Client: The target is a DUF6877 domain-containing protein, possibly just one domain of it: MKDGMERINQLLDEYDFPLNAIQMVRERLGDWFISGGKPTDGYVWQQARYLENLIRYGLAERKAVIE

My starting design is a 126-residue nanobody: QVQLVETGGGLVQPGGSLRLSCTASGFTFREYGMRWVRQAPGKGLEWLSGISARLGITTYADSVKGRFTISRDNAKNTLYLQMNSLQPDDTAVYFCAALTFDYDGRRRQLITIEYWGQGTQVTVSS

Co-folded model of the target and the binder:
């Protein structure tokens, strides 16, 4: 992955996350980019890690493959 | 039609103050984080300050911290920048910008929605 935004969007495509988790990531990213942040920053990768942890702990489920 | 219109620029003496306004239309202002960015002659864009959409959390670049204050009035769809203790190196075109992320469930992606104003000139000169 080139940056944390790409990883985040990959995870959102592959898994169903709770709506409140998606909302929290949206708000965190909005605040970060408003503050001069970039998609390559470690903070953006931390949001990807947050979503990965939800998967690890069974709080998000892999979407069915459509085809 | 989306618009961001900056006003309040002009000529000011060193040590002076100006208040910039940015009036928004065509989108739901309170859902967007807002920021101020400037471009000095012959320079790149410099981020100055941001204010979050819902909680009103403010951040500042070190170069303006303590001198500039960002605020917003969601009822008037207006963003402000109070600039104090202005010096010649604050001379620039000042832009406001709006940013939010939306979750597009159809595309299963977070997408960025970003709008920019056309800028207002601030000149600090004796």

How does it sit on the target?

Consultant: The model cannot place it reliably, so it has no contacts we can trust. Every structure and every verdict on binding here comes from computation, with no experimental measurement behind it. Residues are numbered sequentially along each chain, without an antibody numbering scheme.

Client: Let's call the best design so far the parent sequence. What happens with Tyr103Gly and Leu110Ile, both in the nanobody's CDR3?

Consultant: Neither original residue has a known partner, and the candidate ranks lower than the start. Its position is also uncertain. Glycine removes a ring and loosens the backbone, while isoleucine moves a branch closer to the main chain, but their effects cannot be separated.

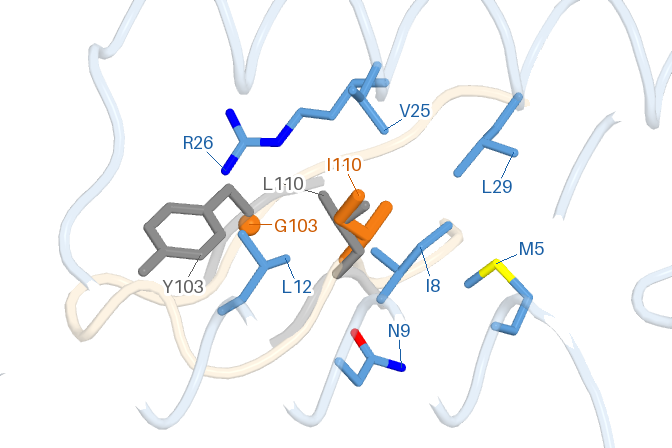
Tyr103Gly and Leu110Ile, with old side chains in gray, new ones in orange, and target residues including Asn9, Leu12 and Arg26 in blue. Only one of the repeated predictions is pictured each time, with dashes for its possible hydrogen bonds; only those that persist from model to model count as bonds in the text.

Client: What about Thr59Leu in CDR2 with Phe101Gln in CDR3?

Consultant: This pair underperforms in silico. One site loses a hydroxyl and the other trades an aromatic ring for a polar amide. With no dependable placement before or after, contacts cannot explain the result.

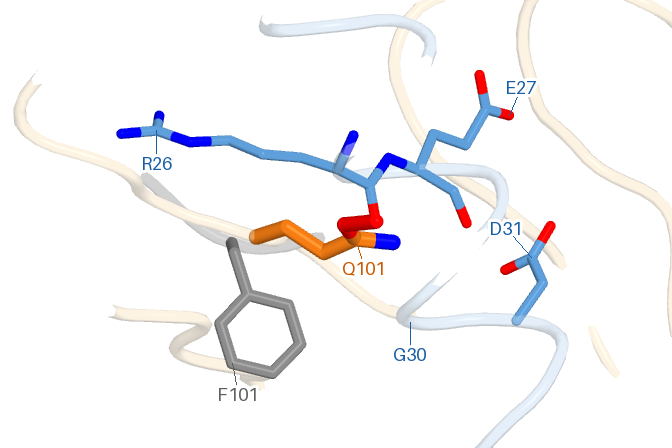
Phe101Gln with target Arg26, Glu27, Gly30 and Asp31, the old binder overlaid on the new pose.

Client: And Arg108Trp alone, in CDR3?

Consultant: Predicted binding is weaker. A bulky aromatic replaces a flexible, positively charged side chain, and the nanobody still finds no convincing seat.

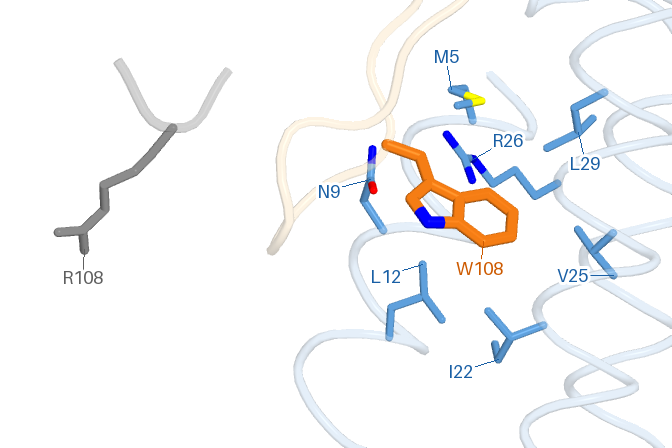
Arg108Trp with target residues including Leu12, Ile22 and Arg26, the old binder overlaid on the new pose.

Client: How does Gly50Met in CDR2 fare?

Consultant: It scores below the start. There may be little room for a side chain here, although that is only an inference while the complex remains unresolved.

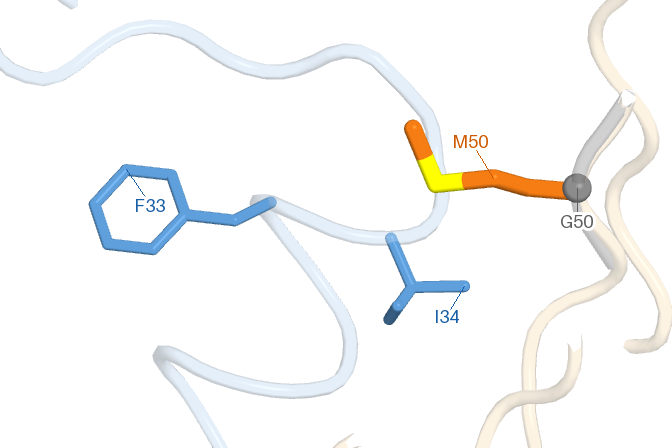
Gly50Met with target Phe33 and Ile34, the old binder overlaid on the new pose.

Client: Suppose Arg35Phe in CDR1 comes with Leu99Ser in CDR3.

Consultant: That candidate is less likely to bind, by the model. It removes a charge at one site and a hydrophobic side chain at the other. Neither version docks convincingly, so I cannot say which mutation matters.

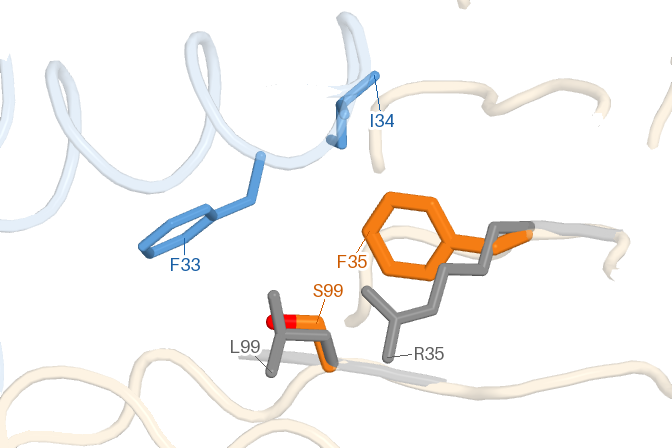
Arg35Phe and Leu99Ser with target Phe33 and Ile34, the old binder overlaid on the new pose.

Client: What of Met34Asp in CDR1 with Tyr103Arg?

Consultant: It ranks lower, again without a trustworthy pose, and the start remains the parent sequence. This methionine usually points into a nanobody's core, where a charge could be costly, but losing the tyrosine could matter too.

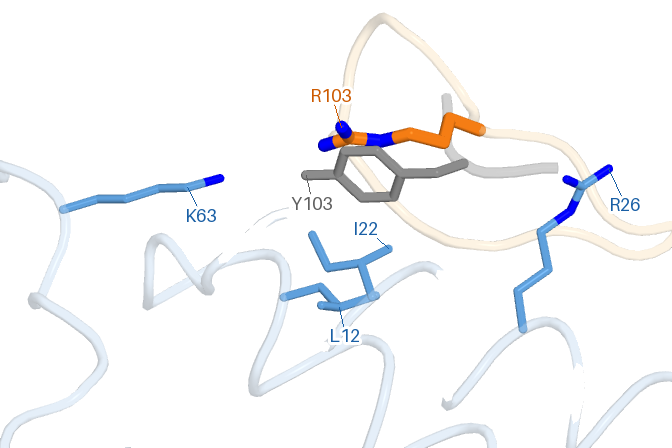
Tyr103Arg with target Leu12, Ile22, Arg26 and Lys63.

Client: What does Ser52Thr do in CDR2?

Consultant: The serine has no assignable contact. The candidate outperforms the start in silico and becomes the parent sequence. The nanobody now takes a defined position, with Thr52 resting against target Asp31. Threonine keeps the hydroxyl and adds a methyl group, which may improve the local fit or steady the loop.

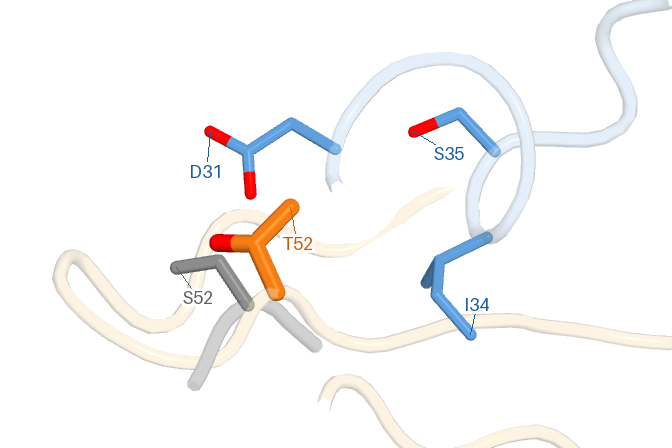
Ser52Thr with target Asp31, Ile34 and Ser35.

Client: On that background, how about Tyr103Phe with Arg108Leu?

Consultant: Tyr103 lies against target Leu12 and Ile22. Arg108 forms a salt bridge with target Asp13 and hydrogen-bonds to its backbone, but also sits against the like-charged target Lys63. The candidate scores far below the parent sequence, and the defined pose is lost. Removing either the tyrosine's hydroxyl or the arginine's polar links could be responsible.

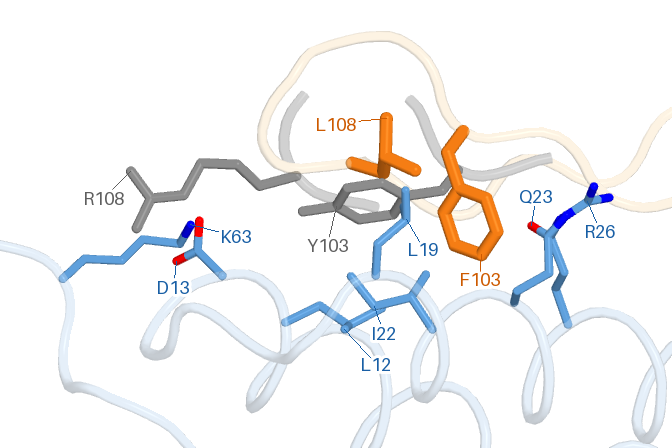
Tyr103Phe and Arg108Leu with target residues including Leu12, Asp13, Ile22 and Lys63, the variant overlaid on the earlier pose.

Client: And Gly105Arg, in the same loop?

Consultant: Gly105 makes no consistent contact with the target. Predicted binding is stronger with arginine, so it joins Thr52 in the parent sequence. Arg105 only grazes target Leu19, which hardly explains the gain. Replacing glycine might restrict the loop's flexibility.

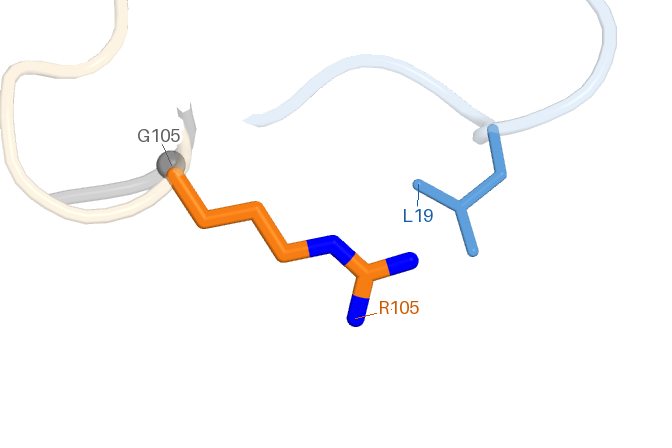
Gly105Arg with target Leu19.

Client: What happens with Tyr103Leu by itself?

Consultant: Tyr103 still leans on target Leu12 and Ile22. The candidate ranks far lower, and the model can no longer place it with confidence. Hydrophobicity alone is apparently insufficient at this patch, and the tyrosine's flat ring, its hydroxyl or both may be needed.

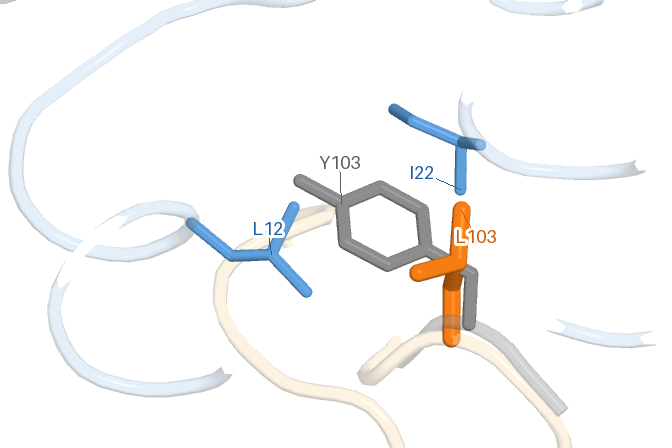
Tyr103Leu with target Leu12 and Ile22.

Client: How about Phe101Ile together with Arg108Leu?

Consultant: Phe101 touches target Met5, Arg26, Leu29, Gly30 and Phe33, and its backbone hydrogen-bonds to that arginine. Arg108 bonds to the backbone of target Asp13 and remains against target Lys63. This candidate ranks far higher, and both mutations enter the parent sequence.

Ile101 keeps the backbone bond and nestles against target Arg26, Leu29 and Phe33, while Leu108 just brushes target Leu12, Asp13 and Lys63. The smaller isoleucine may fit the helix surface more comfortably, and leucine may relieve repulsion from the lysine, but neither can take the credit alone. Since Arg108Leu is tolerated here, suspicion for the earlier pair falls on Tyr103Phe, though the backgrounds differ.

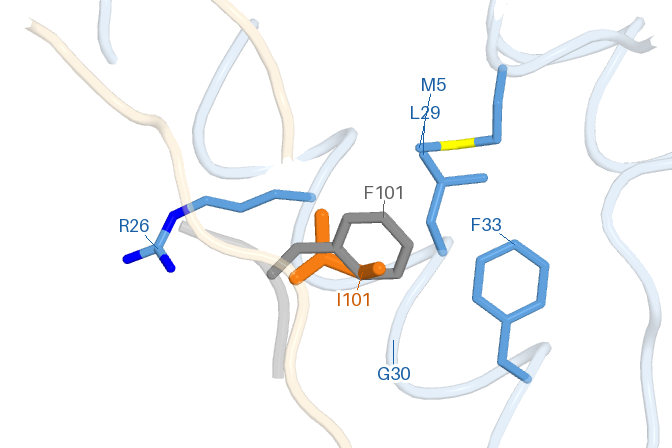
Phe101Ile with target Met5, Arg26, Leu29, Gly30 and Phe33.

Client: What about Ile101Tyr with Leu110Thr?

Consultant: Ile101 holds the contacts just described. Leu110 lies against target Leu12 and Arg26, with a hydrogen bond from its backbone to target Asn9. The candidate is far less likely to bind, by the model, and has no settled position. Tyrosine may crowd the helix, or the small, polar threonine may cover the target's leucine poorly.

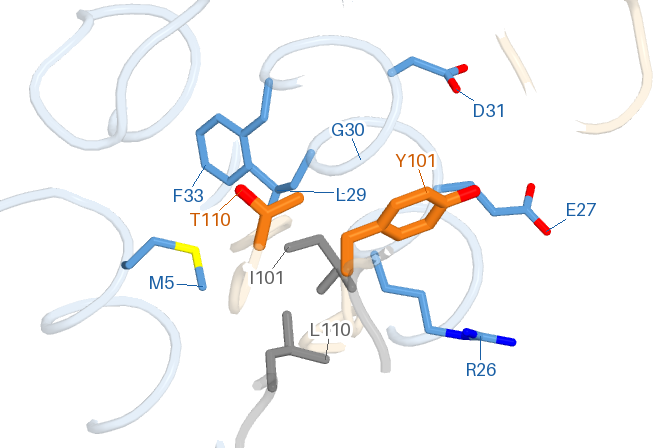
Ile101Tyr and Leu110Thr with target residues including Arg26, Leu29 and Phe33, the variant overlaid on the earlier pose.

Client: And Leu110Phe on its own?

Consultant: This replaces the same leucine beside target Leu12 and Arg26, and it underperforms in silico. Phe110 keeps those partners and the backbone bond, and also reaches target Met5, Ile8, Ile22, Val25 and Leu29. However, the nanobody's Gln109 loses its hydrogen bond to the backbone of target Asn9. The ring may shift the loop as it wedges between the helices, so touching more of the target need not mean fitting better.

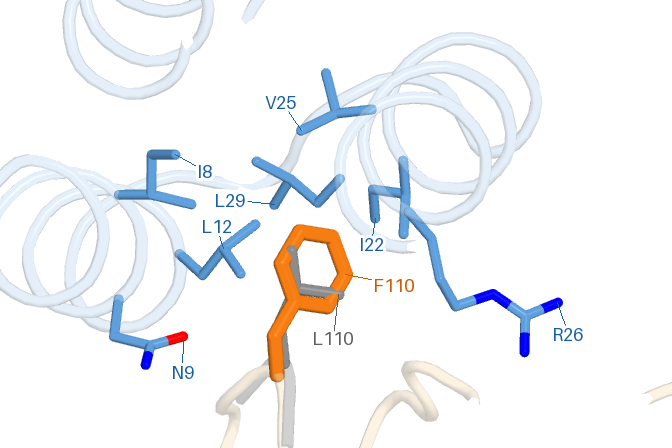
Leu110Phe with target Ile8, Asn9, Leu12, Ile22, Val25, Arg26 and Leu29.

Client: Back in CDR2, what does Gly50Trp do?

Consultant: Gly50 makes only glancing contact with target Ile34. Predicted binding is far weaker with tryptophan. The nanobody adopts a different pose, with Trp50 against target Trp32, Ser35, Gly36 and Gly37. Together with the methionine result, this suggests that the site cannot accommodate bulk.

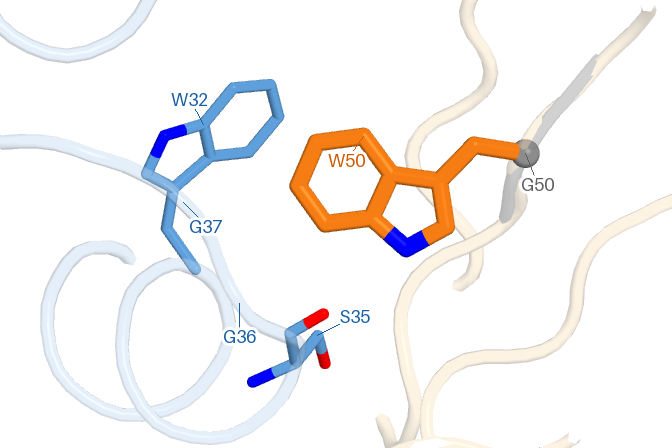
Gly50Trp with target Trp32, Ser35, Gly36 and Gly37, the old binder overlaid on the new pose.

Client: And Ile51Leu next door?

Consultant: Ile51 lightly touches target Ile34. The candidate ranks about level with the parent sequence, which stays as it is. Leucine makes the same faint contact, so the branching of this side chain seems to matter little.

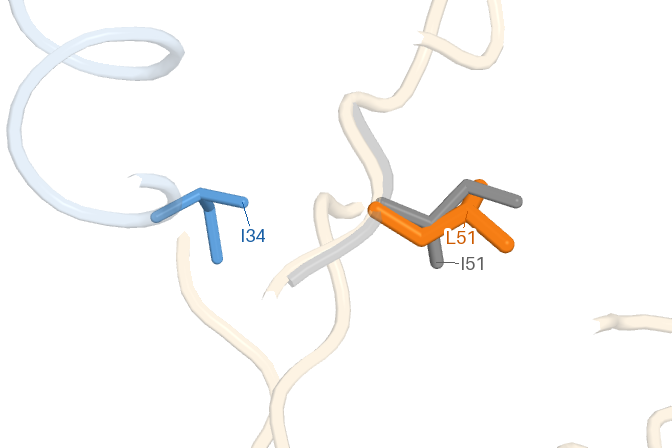
Ile51Leu with target Ile34.

Client: How does Arg54Lys, also in CDR2, compare?

Consultant: Arg54 forms a salt bridge with target Glu27. Predicted binding is essentially unchanged, and the parent sequence keeps arginine. Lys54 makes the same bridge, suggesting that either positive side chain can serve.

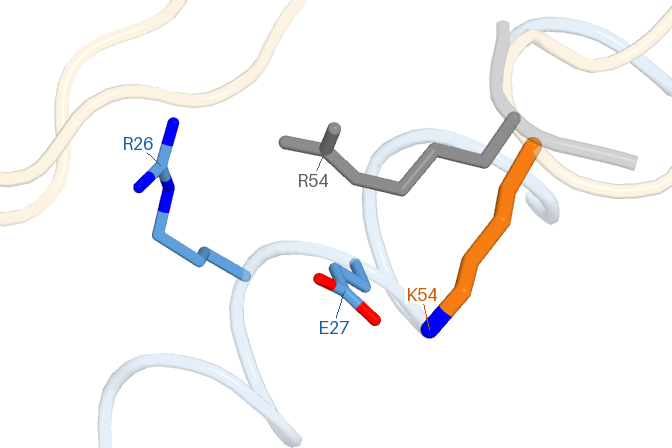
Arg54Lys with target Arg26 and Glu27.

Client: What about Tyr103Pro with Gln109Phe in CDR3?

Consultant: Tyr103 now rests on target Ile22, while Gln109 lies against target Asn9 and hydrogen-bonds to its backbone. The candidate scores far below the parent sequence and loses any reliable placement. Proline removes the aromatic ring and constrains the backbone, and phenylalanine's side chain cannot make glutamine's hydrogen bond. Either could unseat the loop.

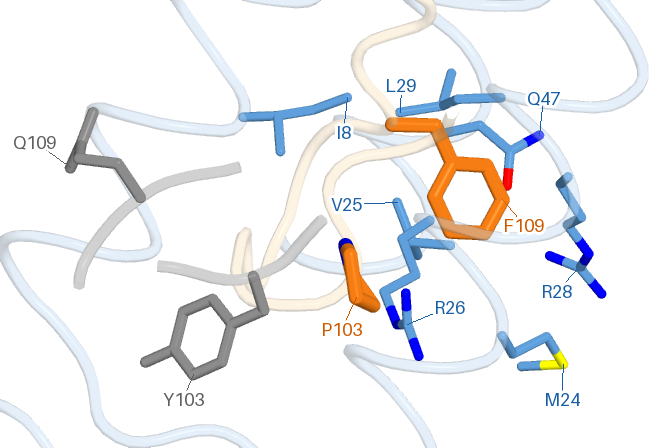
Tyr103Pro and Gln109Phe with target residues including Ile8, Val25, Arg26 and Leu29, the variant overlaid on the earlier pose.

Client: Which design comes out best overall?

Consultant: The one carrying Ser52Thr, Phe101Ile, Gly105Arg and Arg108Leu. It ranks far higher than the start, and its interface is predicted with confidence: QVQLVETGGGLVQPGGSLRLSCTASGFTFREYGMRWVRQAPGKGLEWLSGITARLGITTYADSVKGRFTISRDNAKNTLYLQMNSLQPDDTAVYFCAALTIDYDRRRLQLITIEYWGQGTQVTVSS

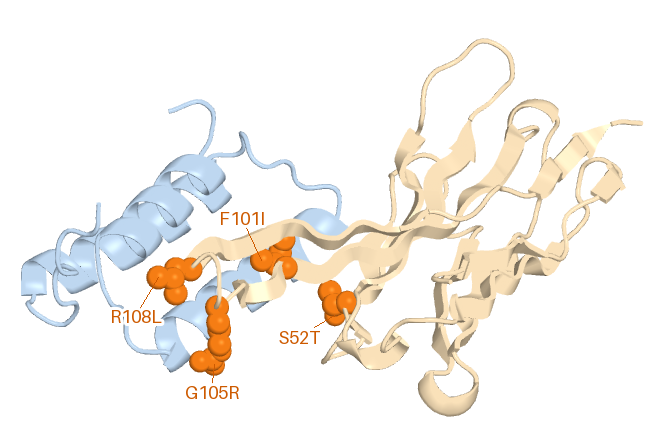
The whole complex, with the target in pale blue, the nanobody in pale orange and side chains that differ from the start as orange spheres.

Client: So what does this target want from a binder?

Consultant: The predictions favor a CDR3 that lays closely fitting hydrophobic side chains across the target's helices. Ile101 meets target Arg26, Leu29 and Phe33, Leu110 meets target Leu12 and Arg26, and Leu99 covers target Phe33 and Ile34. They also favor tyrosine at 103, against target Ile22, since every candidate replacing it ranks lower, although only leucine appears alone. Polar links accompany this packing: target Arg26 pairs with the nanobody's Asp102 and the backbone of Ile101, while target Asn9 bonds to the nanobody's Gln109 and the backbone of Leu110. Arginine is preferred to glycine at 105 for unclear reasons, and the gain with Leu108 is seen only alongside Ile101.

In CDR2, the predictions favor threonine at 52 against target Asp31, either arginine or lysine at 54 facing target Glu27, and glycine at 50. The nanobody's Arg35, Thr59 and framework Trp47 gather around target Ile34 to Gly36 at the helix end, though no single mutation tests them. The model argues against bulk at nanobody position 50, phenylalanine at 110, replacing Tyr103 and, more tentatively, anything that costs Gln109 its hydrogen bond.